# Design review: a minibinder for the DUF7426 domain-containing protein from Micrococcales

Target sequence: MSAADFSTWAVLPLVLTLGERTYTVAPPNVGDMGKLIACAVLGEVKLGLAEGPVPEDVQSVLDTIEPDEHPALGAAVYAEMVADDLHPTTIDRMAYYSVFYWAKGKDYADGLALLLWGREQAERAEAKQPAPKG

Starting binder sequence: SNLTKYEEFQPNIKIAKKIVEKQGDKELAIEWAESQYDRRKDYPDVGEEGKRLLEEFKAEARQ

A model of the two together, with the target as the first chain:
């Protein structure tokens, strides 16, 4: 009887899809987790989901994040997005989604995406695909 | 310790409230809140208490 292979229970990568493109975000390491959780706290305060101000210990972590550092994507995925010539806003939205995904999971991140960008999605769907019944 | 299923559910109701507040889209917000309850309704810590939270939000959103 072999020892259990923990790969079946390990945290799975986040797969971000943009049309025919996919970006596979590795689960963040411990350091990146600390940084992205701080980003999630800041984001929740800015969105009115949590009362401010941001706690001092959280702000101290935020202050360690470099301008082009993306803890919730990782350097490899960010470089891939840049090499694919993605618009900076699109990269920022995927990074922001990933922050909440890693901090609180898929359902929460999907909910925040609806809060942030759900109106745009509905407007684009109406323009591209007039609503059939059902 | 670990979050209970109720503690996972509650933030999604906050999101639904913000959708109503920021976008005015009551139907989207209710649909979202219902989906998050439905995923968790069979957990003992959500069950009746989660249903109460959901119905309170729906009543508030609809006036």
């Amino acid at each position: 009887m072999s020892a259990a292979d923990f790969s079946t229970w390990a945290v799975l990568p986040l797969v971000l899809t943009l049309g025919e493109r996919t970006y596979t975000v590795a689960p963040p390491n411990v350091g990146d987790m600390g940084k992205l959780i701080a980003c999630a706290v800041l984001g929740e305060v800015k969105l009115g989901l949590a009362e401010g101000p941001v706690p001092e210990d959280v702000q101290s972590v935020l202050d360690t994040i470099e301008p082009d550092e993306h803890p919730a994507l990782g350097a490899a995925v960010y470089a891939e997005m840049v090499a694919d010539d993605l618009h900076p806003t699109t990269i920022d939205r995927m990074a922001y989604y990933s922050v909440f995904y890693w901090a609180k999971g898929k359902d929460y991140a999907d909910g925040l995406a609806l809060l942030l960008w759900g109106r745009e999605q509905a407007e684009r769907a109406e323009a591209k695909q007039p609503a059939p019944k059902g | 310790s670990n979050l209970t299923k109720y503690e996972e559910f509650q933030p999604n109701i906050k999101i639904a409230k913000k959708i109503v507040e920021k976008q005015g889209d009551k139907e989207l917000a209710i649909e979202w809140a219902e989906s998050q309850y439905d995923r968790r309704k069979d957990y003992p810590d959500v069950g009746e208490e989660g249903k109460r939270l959901l119905e309170e939000f729906k009543a508030e959103a609809r006036q």

All structures and binding effects described here are computed predictions, not experimental measurements.

## The binder's first helix and the surface around target L115

The first candidate, I15→A/K22→P/Q36→H, is predicted to impair binding severely, and the starting design remains the baseline. There, binder I15 lies among target L49, Y108, G111 and L112, binder K22 meets target L115, and binder Q36 rests against target D107. The variant cannot be placed reliably. Alanine would underfill a hydrophobic site and proline could distort the helix, but no substitution can be singled out.

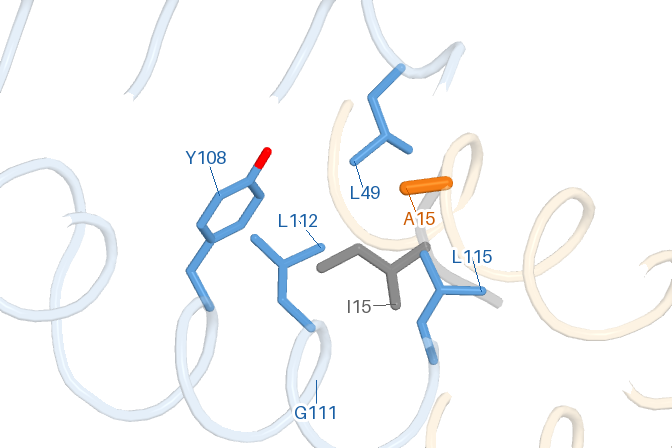
I15→A laid onto the earlier pose near target L49, Y108 and L112, with the old side chain gray, the new one orange and target residues blue. Throughout, dashed lines are the polar contacts of just the one model drawn; the text goes by what most predictions agree on, which may be fewer bonds.

Q23→R is predicted to improve binding greatly and becomes the baseline. The glutamine hydrogen-bonds to the backbone of target L114 and L115; arginine keeps the L115 bond and also packs against that leucine. On the second helix, binder L28 gains contact with target R119, and binder E31 forms a salt bridge to it. Arginine's long aliphatic stem and polar tip probably suit a site where a leucine sits beside accessible backbone.

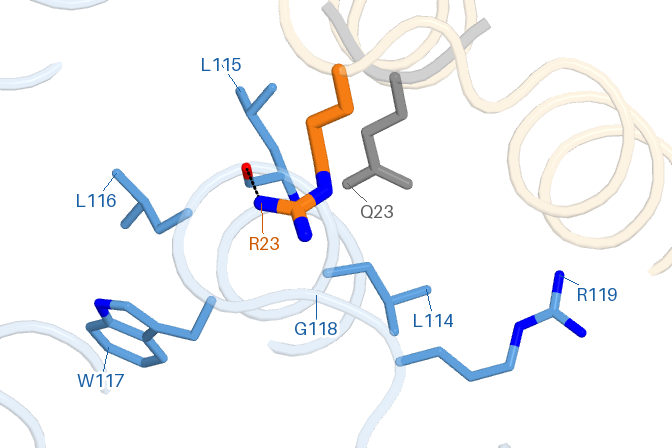
Q23→R beside target L114, L115 and R119.

With L28→M/E31→Y/R40→F, the prediction is sharply impaired binding. Methionine preserves the leucine's contacts with target L114 and R119. However, the salt bridges from binder E31 to target R119 and from binder R40 to target D107 disappear, and neither aromatic replacement finds a lasting partner. Lost charge pairing is a plausible cause, and a new contact between binder D25 and target R119 does not rescue the candidate.

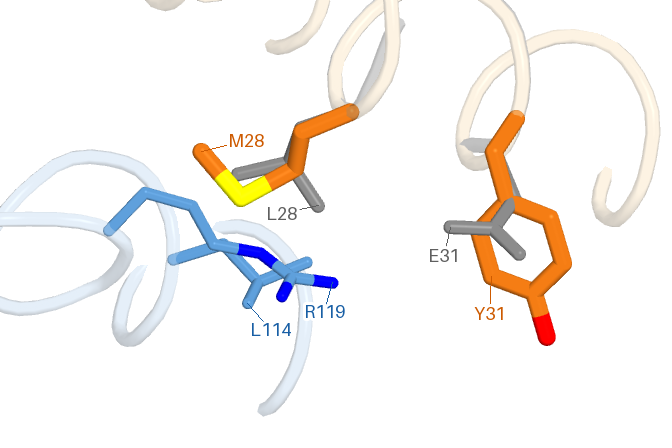
L28→M/E31→Y near target L114 and R119, with the old binder laid onto the new pose.

K22→V leaves predicted binding about the same, so the baseline keeps its lysine. That side chain reaches target L47 and L115, while the shorter valine touches only L115. Neither the positive charge nor the reach to L47 seems to matter much.

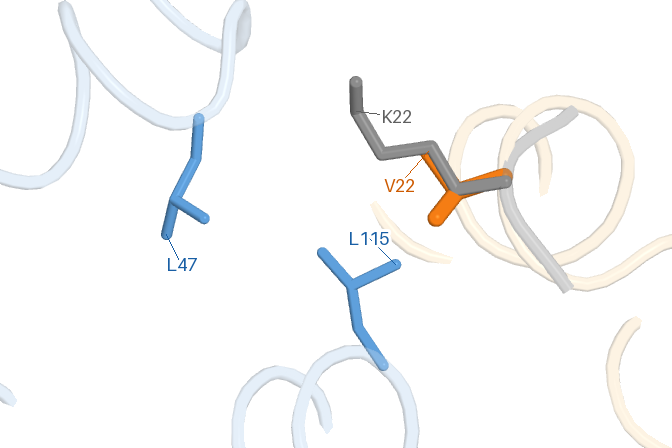
K22→V with target L47 and L115.

The pair K22→V/Q36→A is predicted to impair binding heavily, and no dependable bound arrangement emerges. Since the valine is tolerated alone, the loss points to Q36→A, at least in this combination. Binder Q36 lies against target D107 from the second helix, and alanine is probably too short to supply that contact.

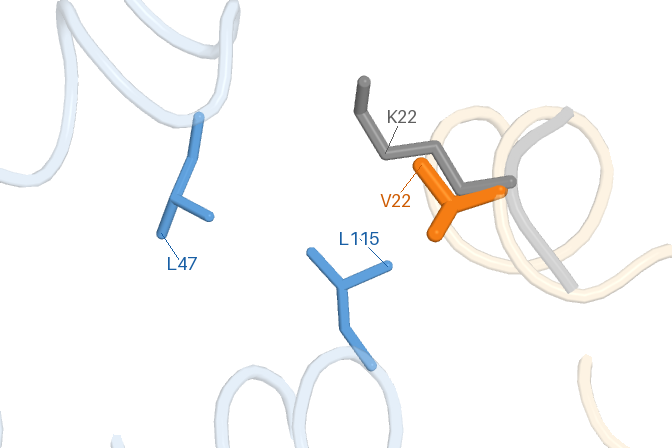
K22→V from this candidate, laid onto the earlier pose beside target L47 and L115.

## The target helix from K104 to L115

E8→R/R23→L/W32→F is predicted to impair binding by a wide margin. Its placement is uncertain, leaving only baseline contacts to reason from. Binder E8 has no stable partner on the target, binder R23 bonds to the backbone of target L115, and binder W32 covers target D107, D110, G111 and L114. Leucine cannot make a side-chain hydrogen bond, and phenylalanine is smaller than tryptophan and lacks its polar group. Either change could contribute.

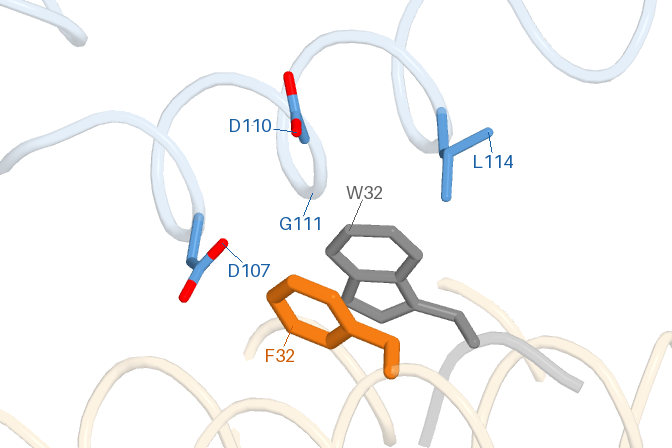
W32→F with target D107, D110, G111 and L114.

P11→E/K22→V/E56→D is predicted to improve binding, and all three substitutions enter the baseline. Binder P11 touches target Y108; glutamate retains that contact and adds a salt bridge to target K104. Binder V22 sits against target L115, while position 56, on the third helix, has no consistent target contact before or after. With valine neutral alone, position 11 is the likeliest source of the gain, through charge pairing or removal of a helical proline, though it is not tested separately.

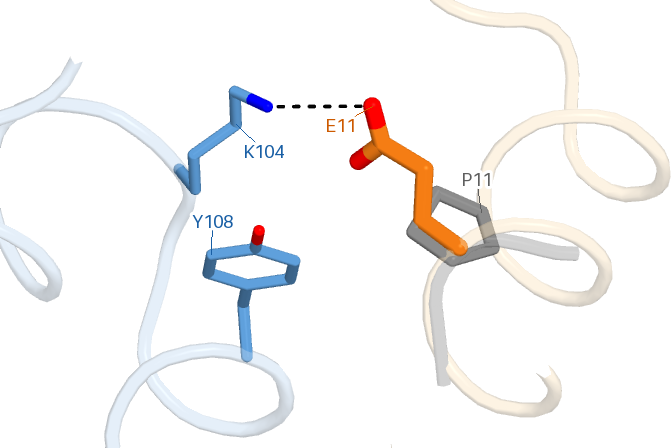
P11→E beside target K104 and Y108.

For I19→Q/R23→V/E31→D, binding is predicted to be greatly impaired, with no trustworthy model of the complex. In the baseline, binder I19 and R23 both lie against target L115, and binder E31 pairs with target R119. Glutamine would put a polar group on the leucine, valine would give up arginine's backbone hydrogen bond, and aspartate would shorten the acid's reach. Their separate costs are unknown.

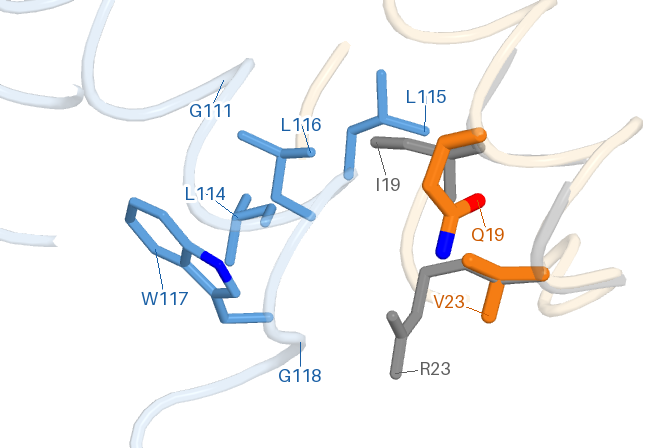
I19→Q/R23→V laid onto the earlier pose near target G111, L114 and L115.

N12→L/W32→Y is predicted to improve binding, and both substitutions are carried forward. Binder N12 only grazes target D107 and Y108, whereas leucine settles against them. At binder position 32, tyrosine keeps the packing on target G111 and L114, gives up D110, and hydrogen-bonds to the backbone of D107. Glycine's lack of a side chain leaves room for a flat ring, which the hydroxyl may help anchor. The benefit could come from either substitution or both.

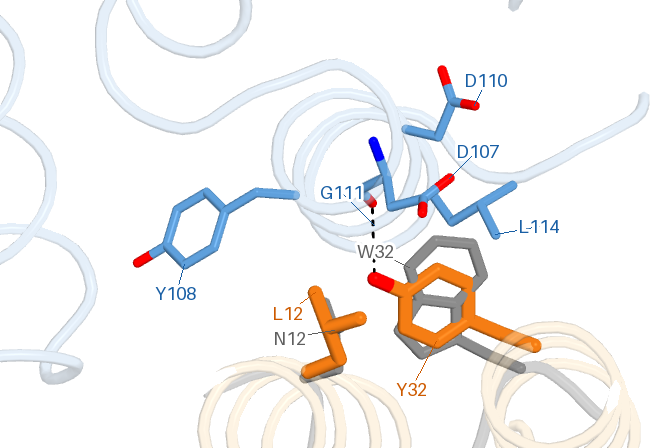
N12→L/W32→Y with target D107, Y108, G111 and L114.

## The flanks at target L49, D107 and R119

K14→W/Q36→K is predicted to impair binding. Binder position 14 merely brushes target L49 as either lysine or tryptophan. Binder K36 keeps the glutamine's contact with target D107 and adds salt bridges to D107 and D110. These apparently favorable contacts do not explain the loss. One possibility is that another positive charge is unwelcome near binder R39 and R40, but the tryptophan cannot be excluded.

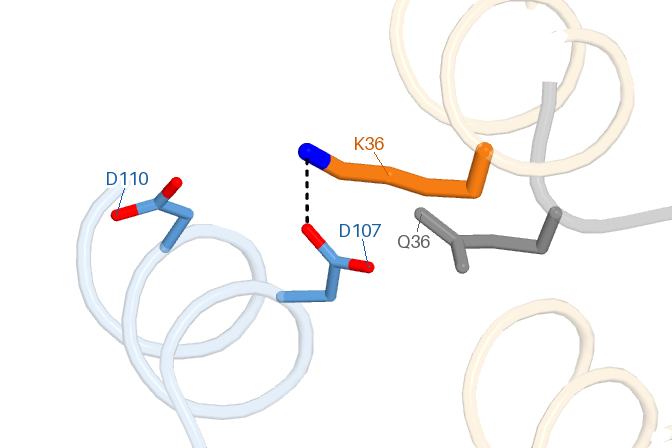
Q36→K beside target D107 and D110.

On its own, R23→Y is predicted to impair binding. Tyrosine still packs against target L115 and also touches R119, but its backbone hydrogen bonds go to target L114 and R119 instead of L115. Binder I19 gains contact with target L114, while binder L28 and E31 both lose target R119. The ring appears to engage this end of the target helix at the expense of the binder's second helix.

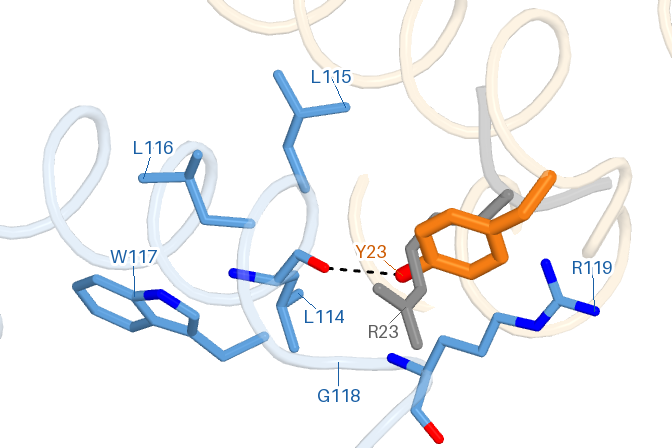
R23→Y with target L114, L115 and R119.

Predicted binding is essentially unchanged by K14→V, which is not adopted. Like lysine and tryptophan, valine makes only glancing contact with target L49. This position on the binder's first helix seems too peripheral for added hydrophobicity to help.

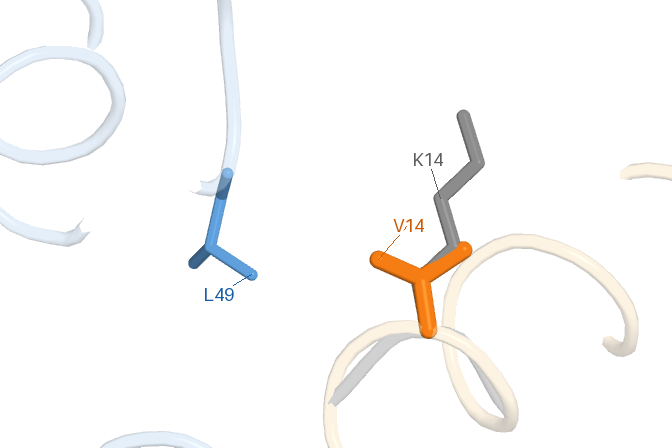
K14→V near target L49.

E31→A has no appreciable effect on predicted binding, and glutamate stays in the baseline. Alanine removes the salt bridge to target R119 and makes no lasting contact in its place, so that bridge appears dispensable. Its loss alone is therefore unlikely to explain R23→Y. The result also shifts suspicion in L28→M/E31→Y/R40→F toward binder position 40, although the backgrounds differ and tyrosine may carry its own cost.

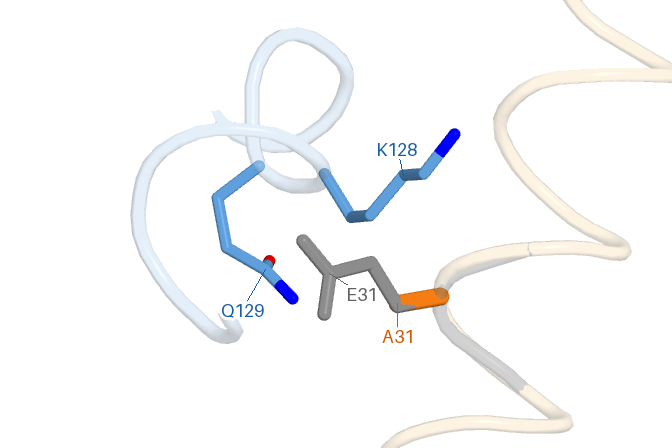
E31→A with target K128 and Q129, the old binder laid onto the new pose.

The combination R23→L/Y32→V/R39→N is predicted to impair binding drastically, and its position on the target is unresolved. It removes the groups through which binder R23 and Y32 bond to the backbone of target L115 and D107, respectively. It also takes away the ring over target G111 and L114 and the charge with which binder R39 pairs with target D107. These losses may well compound one another.

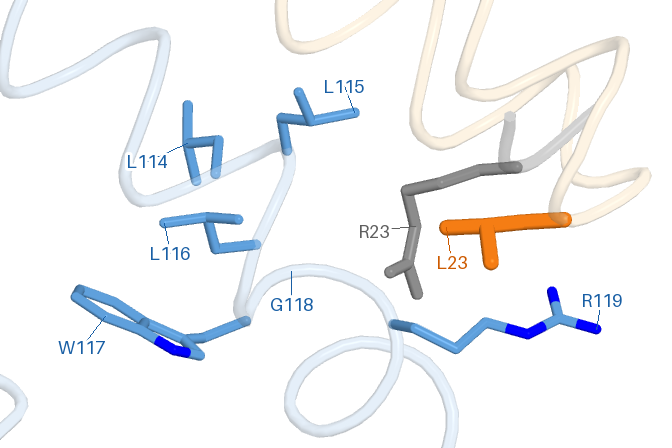
R23→L with target L114, L115 and R119.

## The binder's outer positions and the ends of the target helix

K5→R/V46→M/E48→D is predicted to leave binding much as it is, and the baseline stands. These binder residues sit in the first helix, a loop and the third helix, respectively. None holds a persistent target contact before or after substitution, which fits the neutral result.

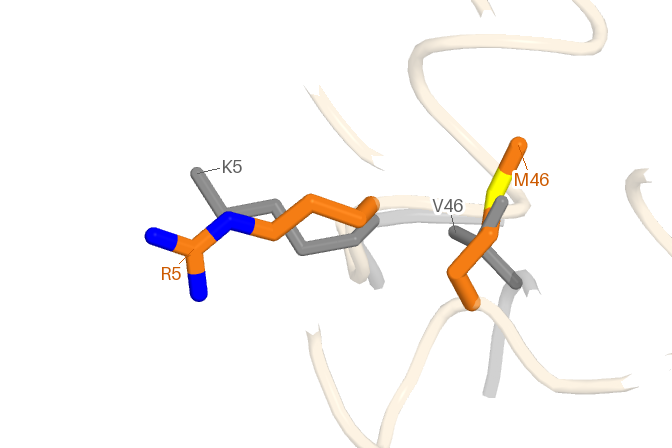
K5→R/V46→M, with no target residue close enough to be drawn.

With E11→Q/R40→K, predicted binding holds level, and neither substitution is kept. Binder Q11 loses the salt bridge to target K104 but lies against Y108, and binder K40 preserves arginine's pairing with target D107. Binder K14 also gains packing and a backbone hydrogen bond at target L49. Unless these gains mask a cost, the K104 bridge is not essential, and the earlier benefit may owe more to replacing proline.

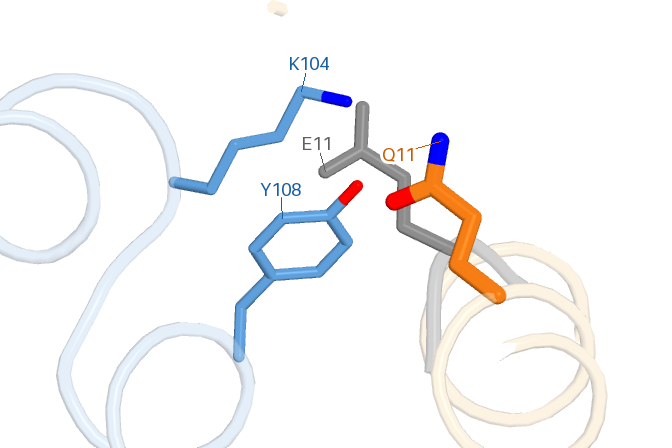
E11→Q beside target K104 and Y108.

L12→F/R23→Q is predicted to impair binding. Phenylalanine touches target D107 and Y108 as leucine does. Binder Q23 bonds to the backbone of target L115 and R119 but lacks arginine's packing on L115. Binder L28 and E31 lose target R119, while binder K14 gains contacts with target L49 and binder I19 with target L114. The resemblance to R23→Y, together with the original gain from Q23→R, implicates position 23 without clearing the phenylalanine.

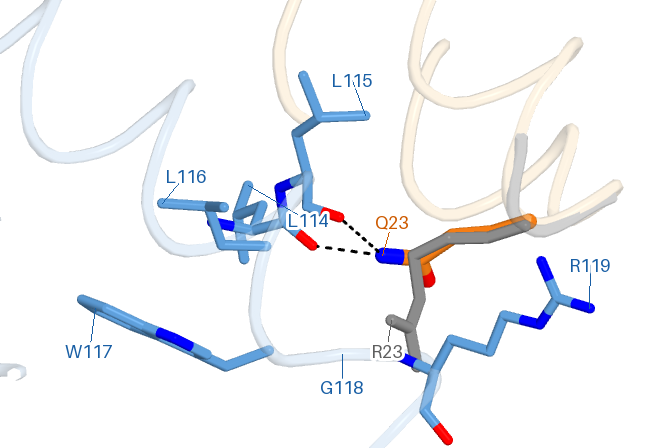
R23→Q with target L114, L115 and R119.

L28→F/R39→Y is predicted to impair binding strongly. Binder L28 spans target L114 and R119, whereas phenylalanine retains only R119. Binder Y39 scarcely reaches target D107, where arginine makes a salt bridge. Poorer hydrophobic packing at one end of the interface and lost charge pairing at the other are both credible causes.

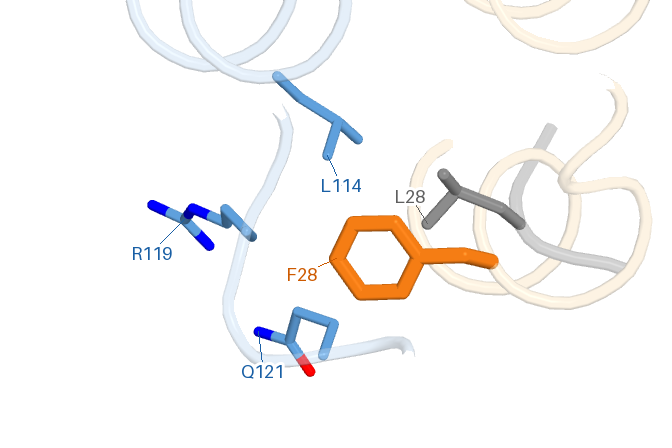
L28→F near target L114, R119 and Q121.

## The whole interface

The best design overall is the baseline established by N12→L/W32→Y. It carries P11→E/N12→L/K22→V/Q23→R/W32→Y/E56→D, which together are predicted to improve binding greatly over the start, and its interface is modelled with confidence.

Final binder sequence: SNLTKYEEFQELIKIAKKIVEVRGDKELAIEYAESQYDRRKDYPDVGEEGKRLLEDFKAEARQ

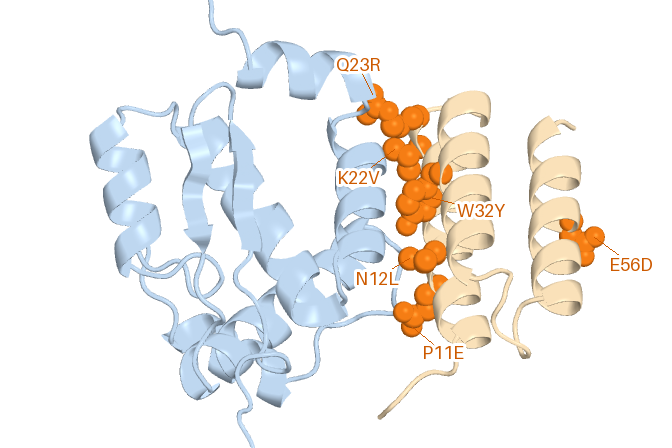
The final complex, with the target pale blue, the binder pale orange and the side chains that differ from the start as orange spheres.

The predictions favor a hydrophobic face on the binder's first helix: L12 against target D107 and Y108, I15 among target L49, Y108, G111 and L112, and I19 against target L115. The clearest single preference is for arginine at binder position 23, which both packs on target L115 and bonds to its backbone. Glutamine and tyrosine each fare worse there.

On the second helix, the predictions favor L28 against target L114 and R119, an aromatic residue with a hydrogen-bond donor at position 32, and Q36 beside target D107. They also favor positive charges for that aspartate at binder positions 39 and 40, with lysine apparently acceptable at 40. Most of these preferences rest on combined substitutions and are correspondingly less certain. Binder positions 14 and 22 accept valine, and the salt bridges from binder E11 and E31 appear optional.

The changes to avoid, on these predictions, are proline within the contacting helices, smaller or polar residues on the hydrophobic face, short nonpolar residues at binder positions 23 and 36, and uncharged replacements for the basic residues facing target D107.